The target was a NUDIX hydrolase from a Chloroflexota bacterium, possibly just one domain of it: MQLFWDEESNISNHSSDNRLGRRIAQNVRRHPQLTLTAISIMRWLQPRFTAGVVGVLLNNIEEVLLVEHVFHSKIPWGLPGGWVNRNELLTAAVEREFFEETGLKVKTLYPLNTWSSPYWKNHIDVAFAVELVDNTMSHPPLTLSRELLAYQWLSRAELPHLFREHVHVIDLALAYRHSRNGLPPLK

The starting design was an 86-residue minibinder: MPRRIEYNPDLTPEERELVERRRGGDPEESRAYVRHQIRKEAREAAALSPARKRRLLMLFRAFLAENPGEDLAAALAEFRRAIAAA

In silico complex, binder last:
Amino acid sequence: MQLFWDEESNISNHSSDNRLGRRIAQNVRRHPQLTLTAISIMRWLQPRFTAGVVGVLLNNIEEVLLVEHVFHSKIPWGLPGGWVNRNELLTAAVEREFFEETGLKVKTLYPLNTWSSPYWKNHIDVAFAVELVDNTMSHPPLTLSRELLAYQWLSRAELPHLFREHVHVIDLALAYRHSRNGLPPLK
Amino acid sequence: MPRRIEYNPDLTPEERELVERRRGGDPEESRAYVRHQIRKEAREAAALSPARKRRLLMLFRAFLAENPGEDLAAALAEFRRAIAAA
Repeated sequence: MQLFWDEESNISNHSSDNRLGRRIAQNVRRHPQLTLTAISIMRWLQPRFTAGVVGVLLNNIEEVLLVEHVFHSKIPWGLPGGWVNRNELLTAAVEREFFEETGLKVKTLYPLNTWSSPYWKNHIDVAFAVELVDNTMSHPPLTLSRELLAYQWLSRAELPHLFREHVHVIDLALAYRHSRNGLPPLK
Repeated sequence: MPRRIEYNPDLTPEERELVERRRGGDPEESRAYVRHQIRKEAREAAALSPARKRRLLMLFRAFLAENPGEDLAAALAEFRRAIAAA
């Protein structure tokens, strides 16, 4: 993740930029409530995006959980996940969606990747590695939501046709697991 | 050998057959399943929350835009009327 870096500190090496920066800082200090209001208005005017999350759940034999979704016309199999709610942390969203879709309680391990949706304008997807909170069974029973038709546990070699982004994050999750064993990442 | 597919137990035998046909990759079979789902939700429209009505309408419209078909469009029009009446 590229952290926001204070662009004003990087920009202000010239006298005109320094004067503007000082004026802005003075206005912020004198009128903090006006500055916050102006920022809120500017944010309200920004483009709107929707966000989705998916989770890669690997069992002890490196099988990934895939679900068959009703509304995916040409690529019906994919990772469990869904859309992020208003004011919801992304990690909470993937854990909630995983439970809602599969009945499985998972916890988030680490982020894997992000991409712009090829299907939805102004939509961002984020993938996380997840693990079962209760990891006592390799194939625990699932309770599928109405929007899911079926599920499978599949090894990398058995994957059906998936979105390229889902295949990529499955490979990333496997590579992270293999790196703990000193093995090189899969290409 | 690969593990067998585990179906959602809420599927009727008729719905499972539709799902199995759509796995052949034929776009008409994919439209047939979604058309069935649209009509099922239209019959239950009075039980849908306003949020779920909006979500389903968005998803059905998006699916129709990607998978055009006269029968599917007719089913979506039926769904729109059902949610407006409820």

The site centred on two stretches of the target, E68 to W77 and L144 to Q152, each mixing strand with loop and hydrophobic side chains with charged ones. The binder met them with its N-terminal loop and three helices, the third also reaching target W83 and W120.

Every structure and effect described here was computed, not measured. Each variant was made from the best design so far, called the parent.

## Variant 1: V19->A

Binder V19, in helix 1, rested against target L149 and was shortened to alanine. On its own, this change was predicted to make binding far weaker than the parent's. The binder could no longer be placed reliably on the target, so there were no new contacts to inspect. Valine's two extra methyl groups probably completed the hydrophobic packing around target L149.

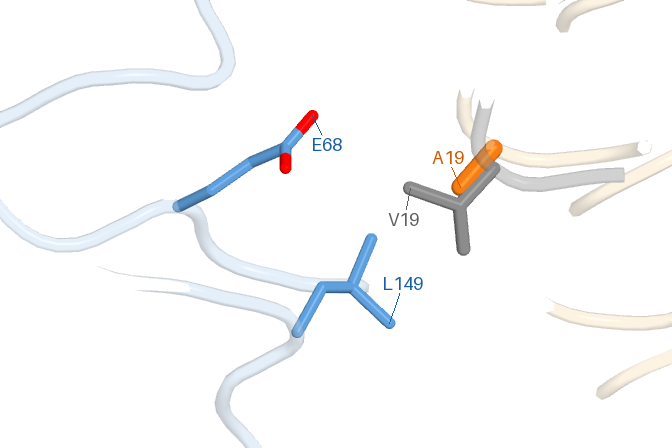
V19->A beside target E68 and L149, with the old side chain gray, the new one orange and target residues blue. These views use one predicted model apiece and draw its polar contacts as dashes; a bond that most other predictions lack is treated as absent in the text.

## Variant 2: R23->A

Binder R23, one turn further along, formed a salt bridge with target E68. Engineered into the parent, R23->A loosened predicted binding. Alanine made no lasting contact, and binder L11 came away from target L149. The charge pair may have helped seat the nearby hydrophobic residues.

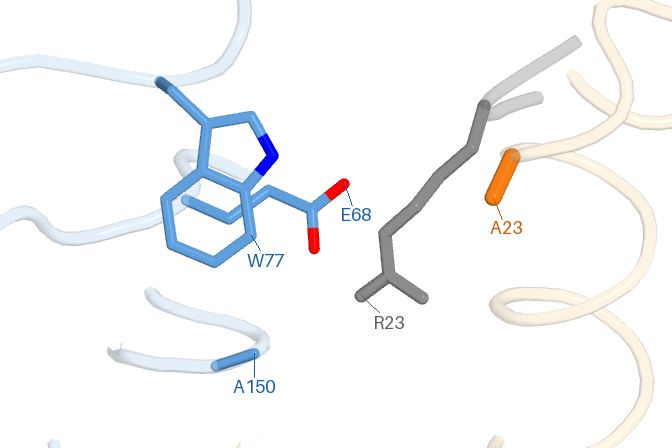
R23->A with target E68, W77 and A150.

## Variant 3: L59->G

Binder L59, in helix 3, lay against target F71, and glycine removed its side chain. Judged against the parent, the variant's modelled hold was firmer, and it became the new parent.

G59 only grazed target F71, but binder L56 now packed against that ring. Binder R55 gained a salt bridge to target E97, and binder R22 a hydrogen bond to the backbone of target H72. Glycine usually costs helix stability, but here removing bulk seems to have let other residues fit better.

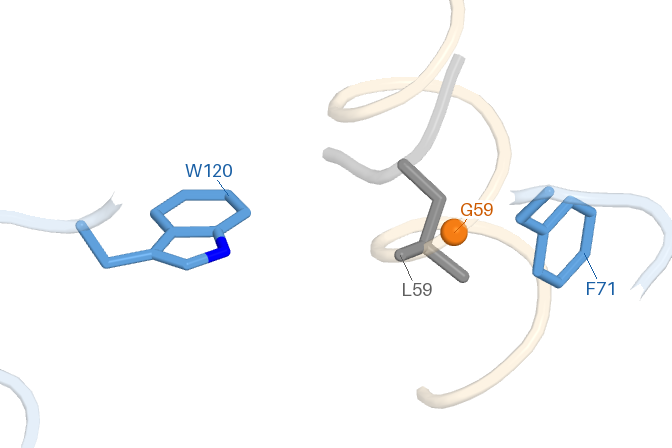
L59->G with target F71 and W120.

## Variant 4: S30->E, V34->I, R61->G

In helix 2, binder S30 and V34 just brushed target S73 and V70 respectively, while R61 in helix 3 had no regular partner. With all three changed, the variant behaved as a poorer binder in the prediction.

E30 packed against target S73, I34 met target F71 and G61 skimmed target W120, but binder Y33 and Q37 both lost target V70. The larger side chains may have shifted helix 2, though no single change could be blamed.

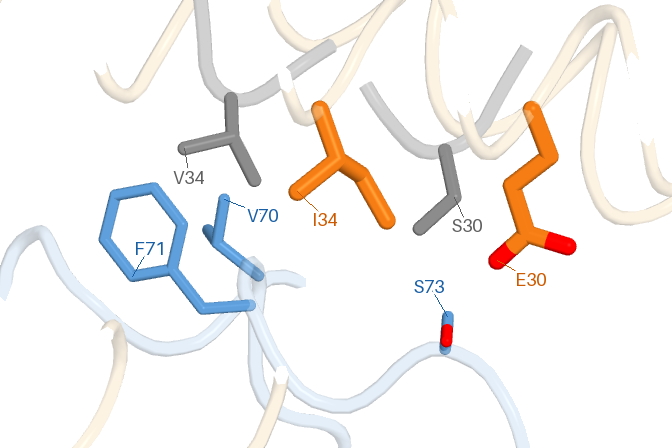
V34->I and S30->E with target V70, F71 and S73.

## Variant 5: R3->K, R61->G, A62->Q

Neither binder R3, in the N-terminal loop, nor R61 had a stable contact, while A62 in helix 3 sat against target W120. For this combination, binding was expected to rise, and all three changes were carried forward.

K3 formed a salt bridge with target E63 and lay against target L154 and E158. Q62 packed against target H72 and hydrogen-bonded to target W120, which G61 hardly touched. Binder R22 traded its V70 packing and H72 bond on the target for a salt bridge with E68, and binder S30 and V34 engaged target S73. The new polar contacts plausibly helped, but the changes' shares could not be separated.

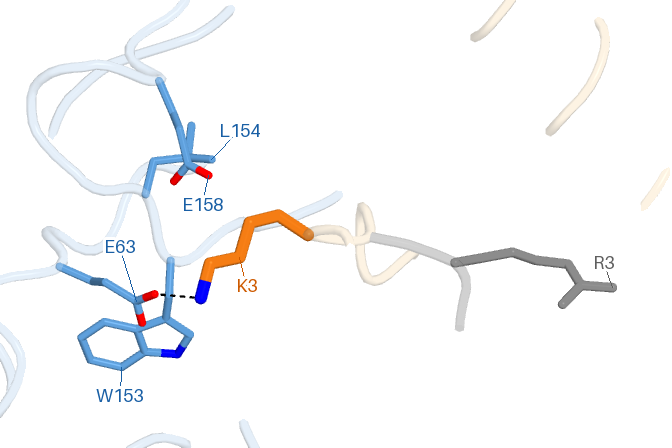
R3->K with target E63, W153, L154 and E158, the old binder laid onto the new pose.

## Variant 6: L11->I, R31->Y, V34->K

Binder L11, in the loop, touched target L149. In helix 2, R31 grazed target S73, and V34 packed against target F71 and S73. Together, the three changes were predicted to leave the variant far less tightly bound, and no dependable pose emerged. A charged lysine beside target F71 was one suspect, and altered branching beside target L149 another.

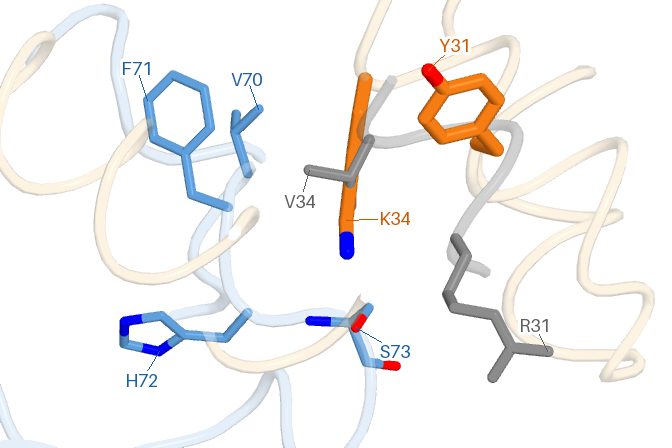
V34->K and R31->Y with target V70, F71, H72 and S73.

## Variant 7: R23->H, F63->Y, A65->S

Binder R23 paired with target E68. In helix 3, F63 met target S73, and A65 lay against target Y119 and W120. Built into the parent, these changes loosened computed binding.

H23 reached target E68 with a hydrogen bond in place of the salt bridge, Y63 added target F71, and S65 kept only a glancing contact with target Y119. Binder L11, S30 and V34 also lost contacts, although R22 gained some. Losing the charge pair would fit the R23->A result, but a polar serine beside two aromatic rings may also have hurt.

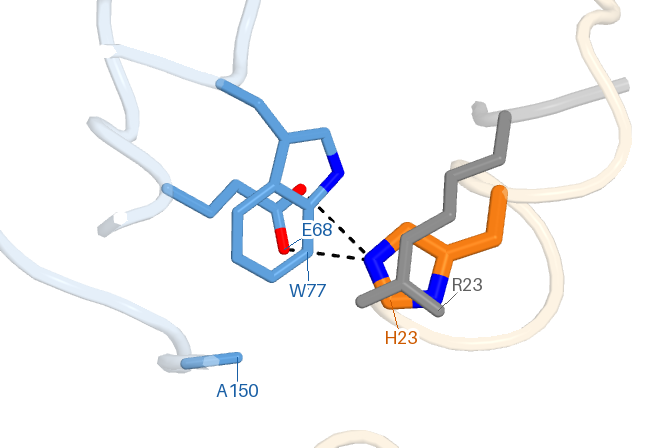
R23->H with target E68, W77 and A150.

## Variant 8: I5->W, R22->Q, R23->E

Binder I5, in the loop, nestled against target W77 and Q152. Both arginines paired with target E68, and R22 also touched target P76 and bonded to the backbone of target H69 and V70. Compared with the parent's, the variant's predicted hold was far looser, with no trustworthy placement. Removing two positive charges and adding a negative one near target E68 was a likely cause, and tryptophan may have been too large at position 5.

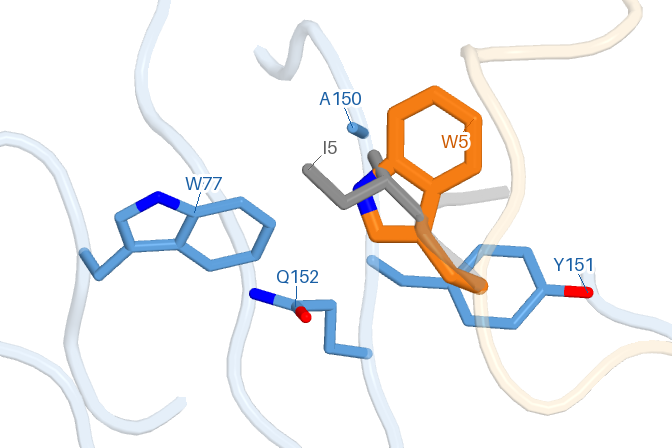
I5->W with target W77, A150, Y151 and Q152.

## Variant 9: E6->Q, E41->Y, F60->L

Binder E6, in the loop, packed against target Y151 and bonded to it backbone to backbone. E41 in helix 2 formed a salt bridge with target R146, and F60 in helix 3 met target F71. As modelled, the variant was a compromised binder.

Q6 kept the same contacts. Y41 touched target F71 and R146 and bonded to the latter's backbone, while L60 had no consistent contact. Losing a charge pair and an aromatic contact could explain the drop, without clearing E6->Q.

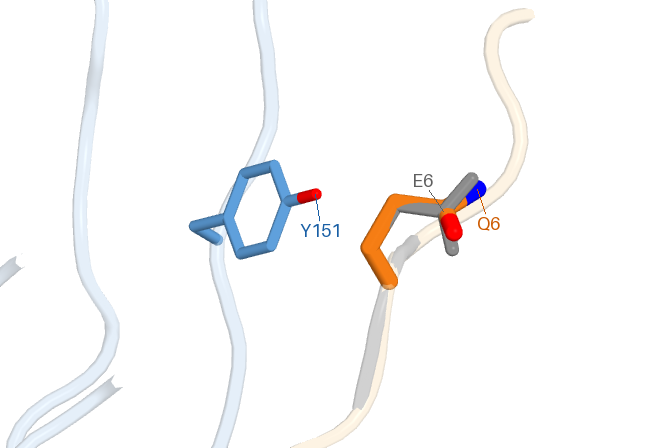
E6->Q with target Y151.

## Variant 10: I38->Y

Binder I38, in helix 2, also packed against target F71. For I38->Y, binding was expected to fall. Tyrosine found no steady partner, binder R22 lost its salt bridge to target E68, and binder V34 and E66 lost packing against target S73 and K74 respectively. The ring probably did not fit the isoleucine's space and disturbed the surrounding interface.

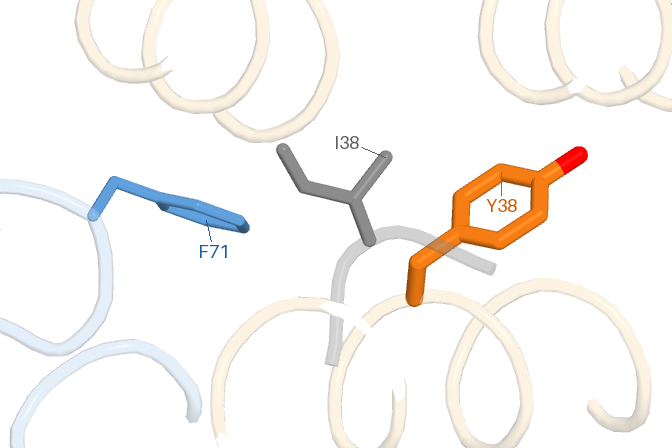
I38->Y with target F71.

## Variant 11: V34->I

Binder V34, against target F71 and S73, was enlarged by one carbon. Taken alone, V34->I was predicted to bind less tightly than the parent. Isoleucine kept both contacts and binder R55 gained packing against target E101, but binder S30 lost its hydrogen bond to the backbone of target S73. This suggested a tight space, consistent with variant 4, which included the same change on an earlier parent.

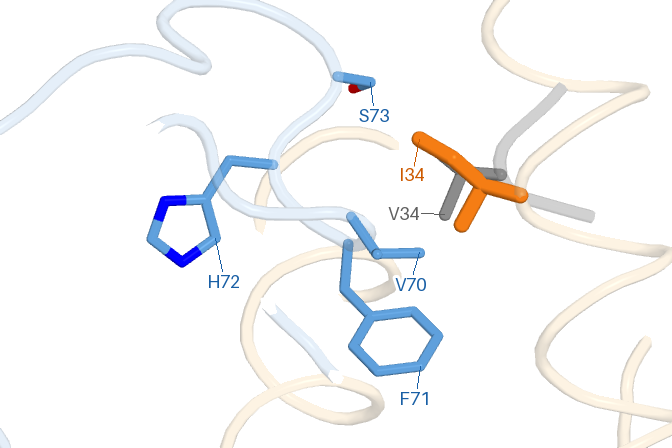
V34->I with target V70, F71, H72 and S73.

## Variant 12: R31->L, Y33->F, E66->Y

Binder R31 skimmed target S73, and Y33 lay on target V70 and L149. E66 in helix 3 packed against target H72, K74 and Y119 and hydrogen-bonded with target S73 and K74. Introduced into the parent, the changes weakened predicted binding.

F33 kept its packing and L31 had no stable contact. Y66 merely brushed target Y119, and binder S30 and V34 lost their grip on the target loop. The loss of glutamate's hydrogen bonds seemed the likeliest cause, though it was not tested alone.

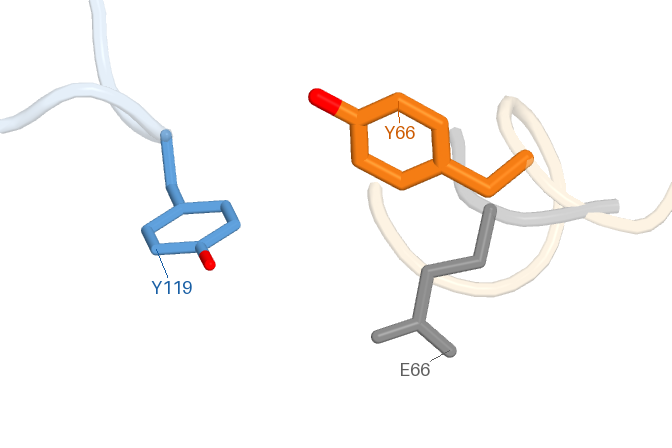
E66->Y with target Y119, the old binder laid onto the new pose.

## Variant 13: R22->K, E41->P, G61->A

Binder R22 held target E68 and the backbone of H69 and V70, E41 paired with target R146, and G61 grazed target W120. Against the parent, the variant's computed hold was much looser.

K22 kept the salt bridge and touched target L149, but made neither backbone bond. P41 scarcely reached target R146, and A61 packed against target W120. Lysine lacks arginine's spread of hydrogen-bond donors, while proline removed a charge and may have distorted helix 2. Either could have contributed.

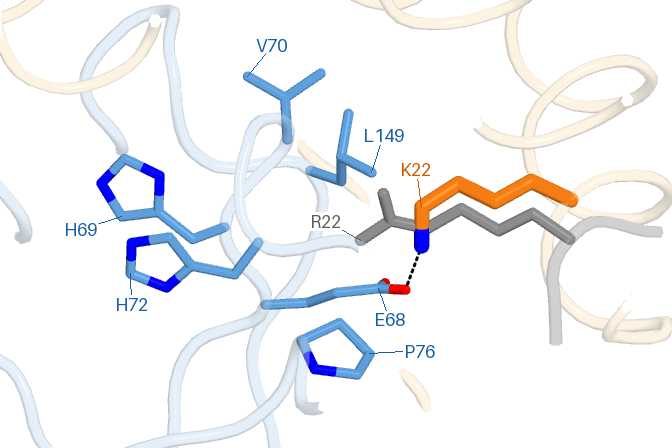
R22->K with target E68, H69, V70, H72, P76 and L149.

## Variant 14: E6->Q

Binder E6, alongside target Y151, was now changed by itself. The variant behaved as a weaker binder in the prediction. Q6 kept both the backbone bond and the packing, so local contacts did not explain the result. Further away, binder R22 lost its salt bridge to target E68, and binder S30 and V34 lost target S73, hinting at a shifted pose.

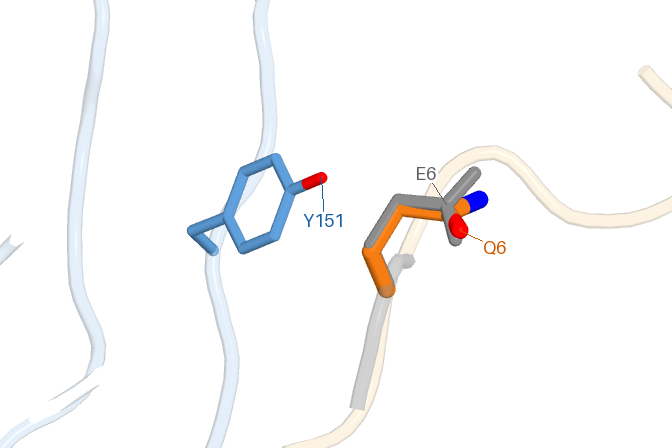
E6->Q next to target Y151.

## Variant 15: R52->Q

Binder R52, in helix 3, formed a salt bridge with target E147. For R52->Q, binding was expected to hold about level, and the parent was kept. Glutamine made no lasting contact. The bridge was perhaps dispensable because binder R55 also paired with target E147.

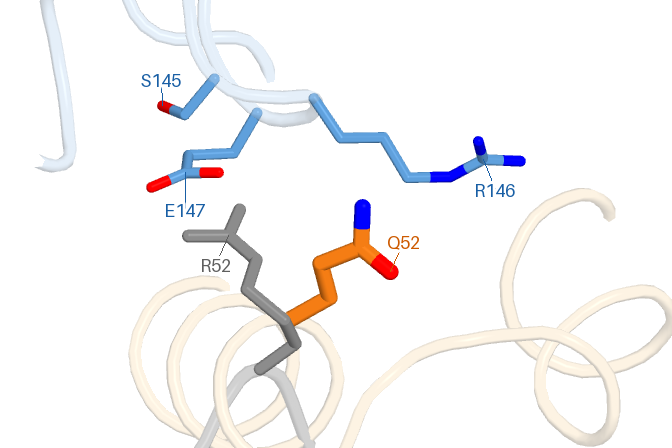
R52->Q with target S145, R146 and E147.

## What the predictions favored

The best design was variant 5, carrying R3->K, L59->G, R61->G and A62->Q, and it was predicted to bind far better than the start. Its sequence was: MPKRIEYNPDLTPEERELVERRRGGDPEESRAYVRHQIRKEAREAAALSPARKRRLLMGFGQFLAENPGEDLAAALAEFRRAIAAA

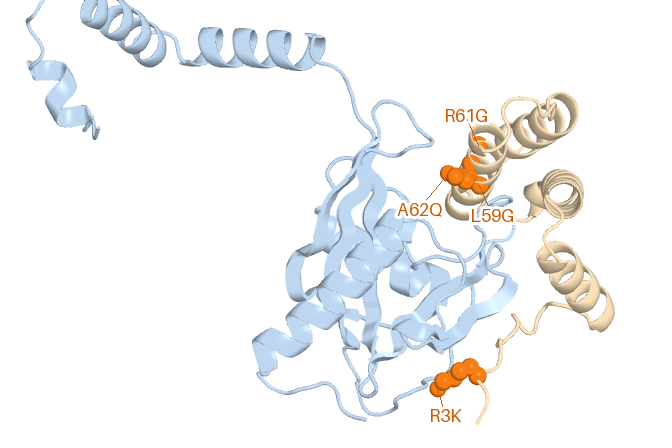
The final complex, with the target pale blue, the binder pale orange and side chains that differ from the start as orange spheres.

The single changes gave the clearest guidance. The predictions favored valine at binder position 19 against target L149, and arginine at 23 opposite target E68. Around target F71 they favored restraint, with binder V34, I38 and G59 each doing better than a larger residue. Glutamate also did better than glutamine at binder position 6, for unclear reasons, whereas position 52 tolerated losing its charge.

Less certainly, the combined changes supported binder R22 for target E68 and the adjoining backbone, E41 opposite target R146, and E66 for hydrogen bonds to target S73 and K74. They were also consistent with keeping binder I5, L11 and F60 for hydrophobic packing, and with K3 and Q62 as polar partners for target E63 and W120. On these predictions, the things to avoid were thinner packing at target L149, extra bulk beside target F71, and the loss of positive charge facing target E68.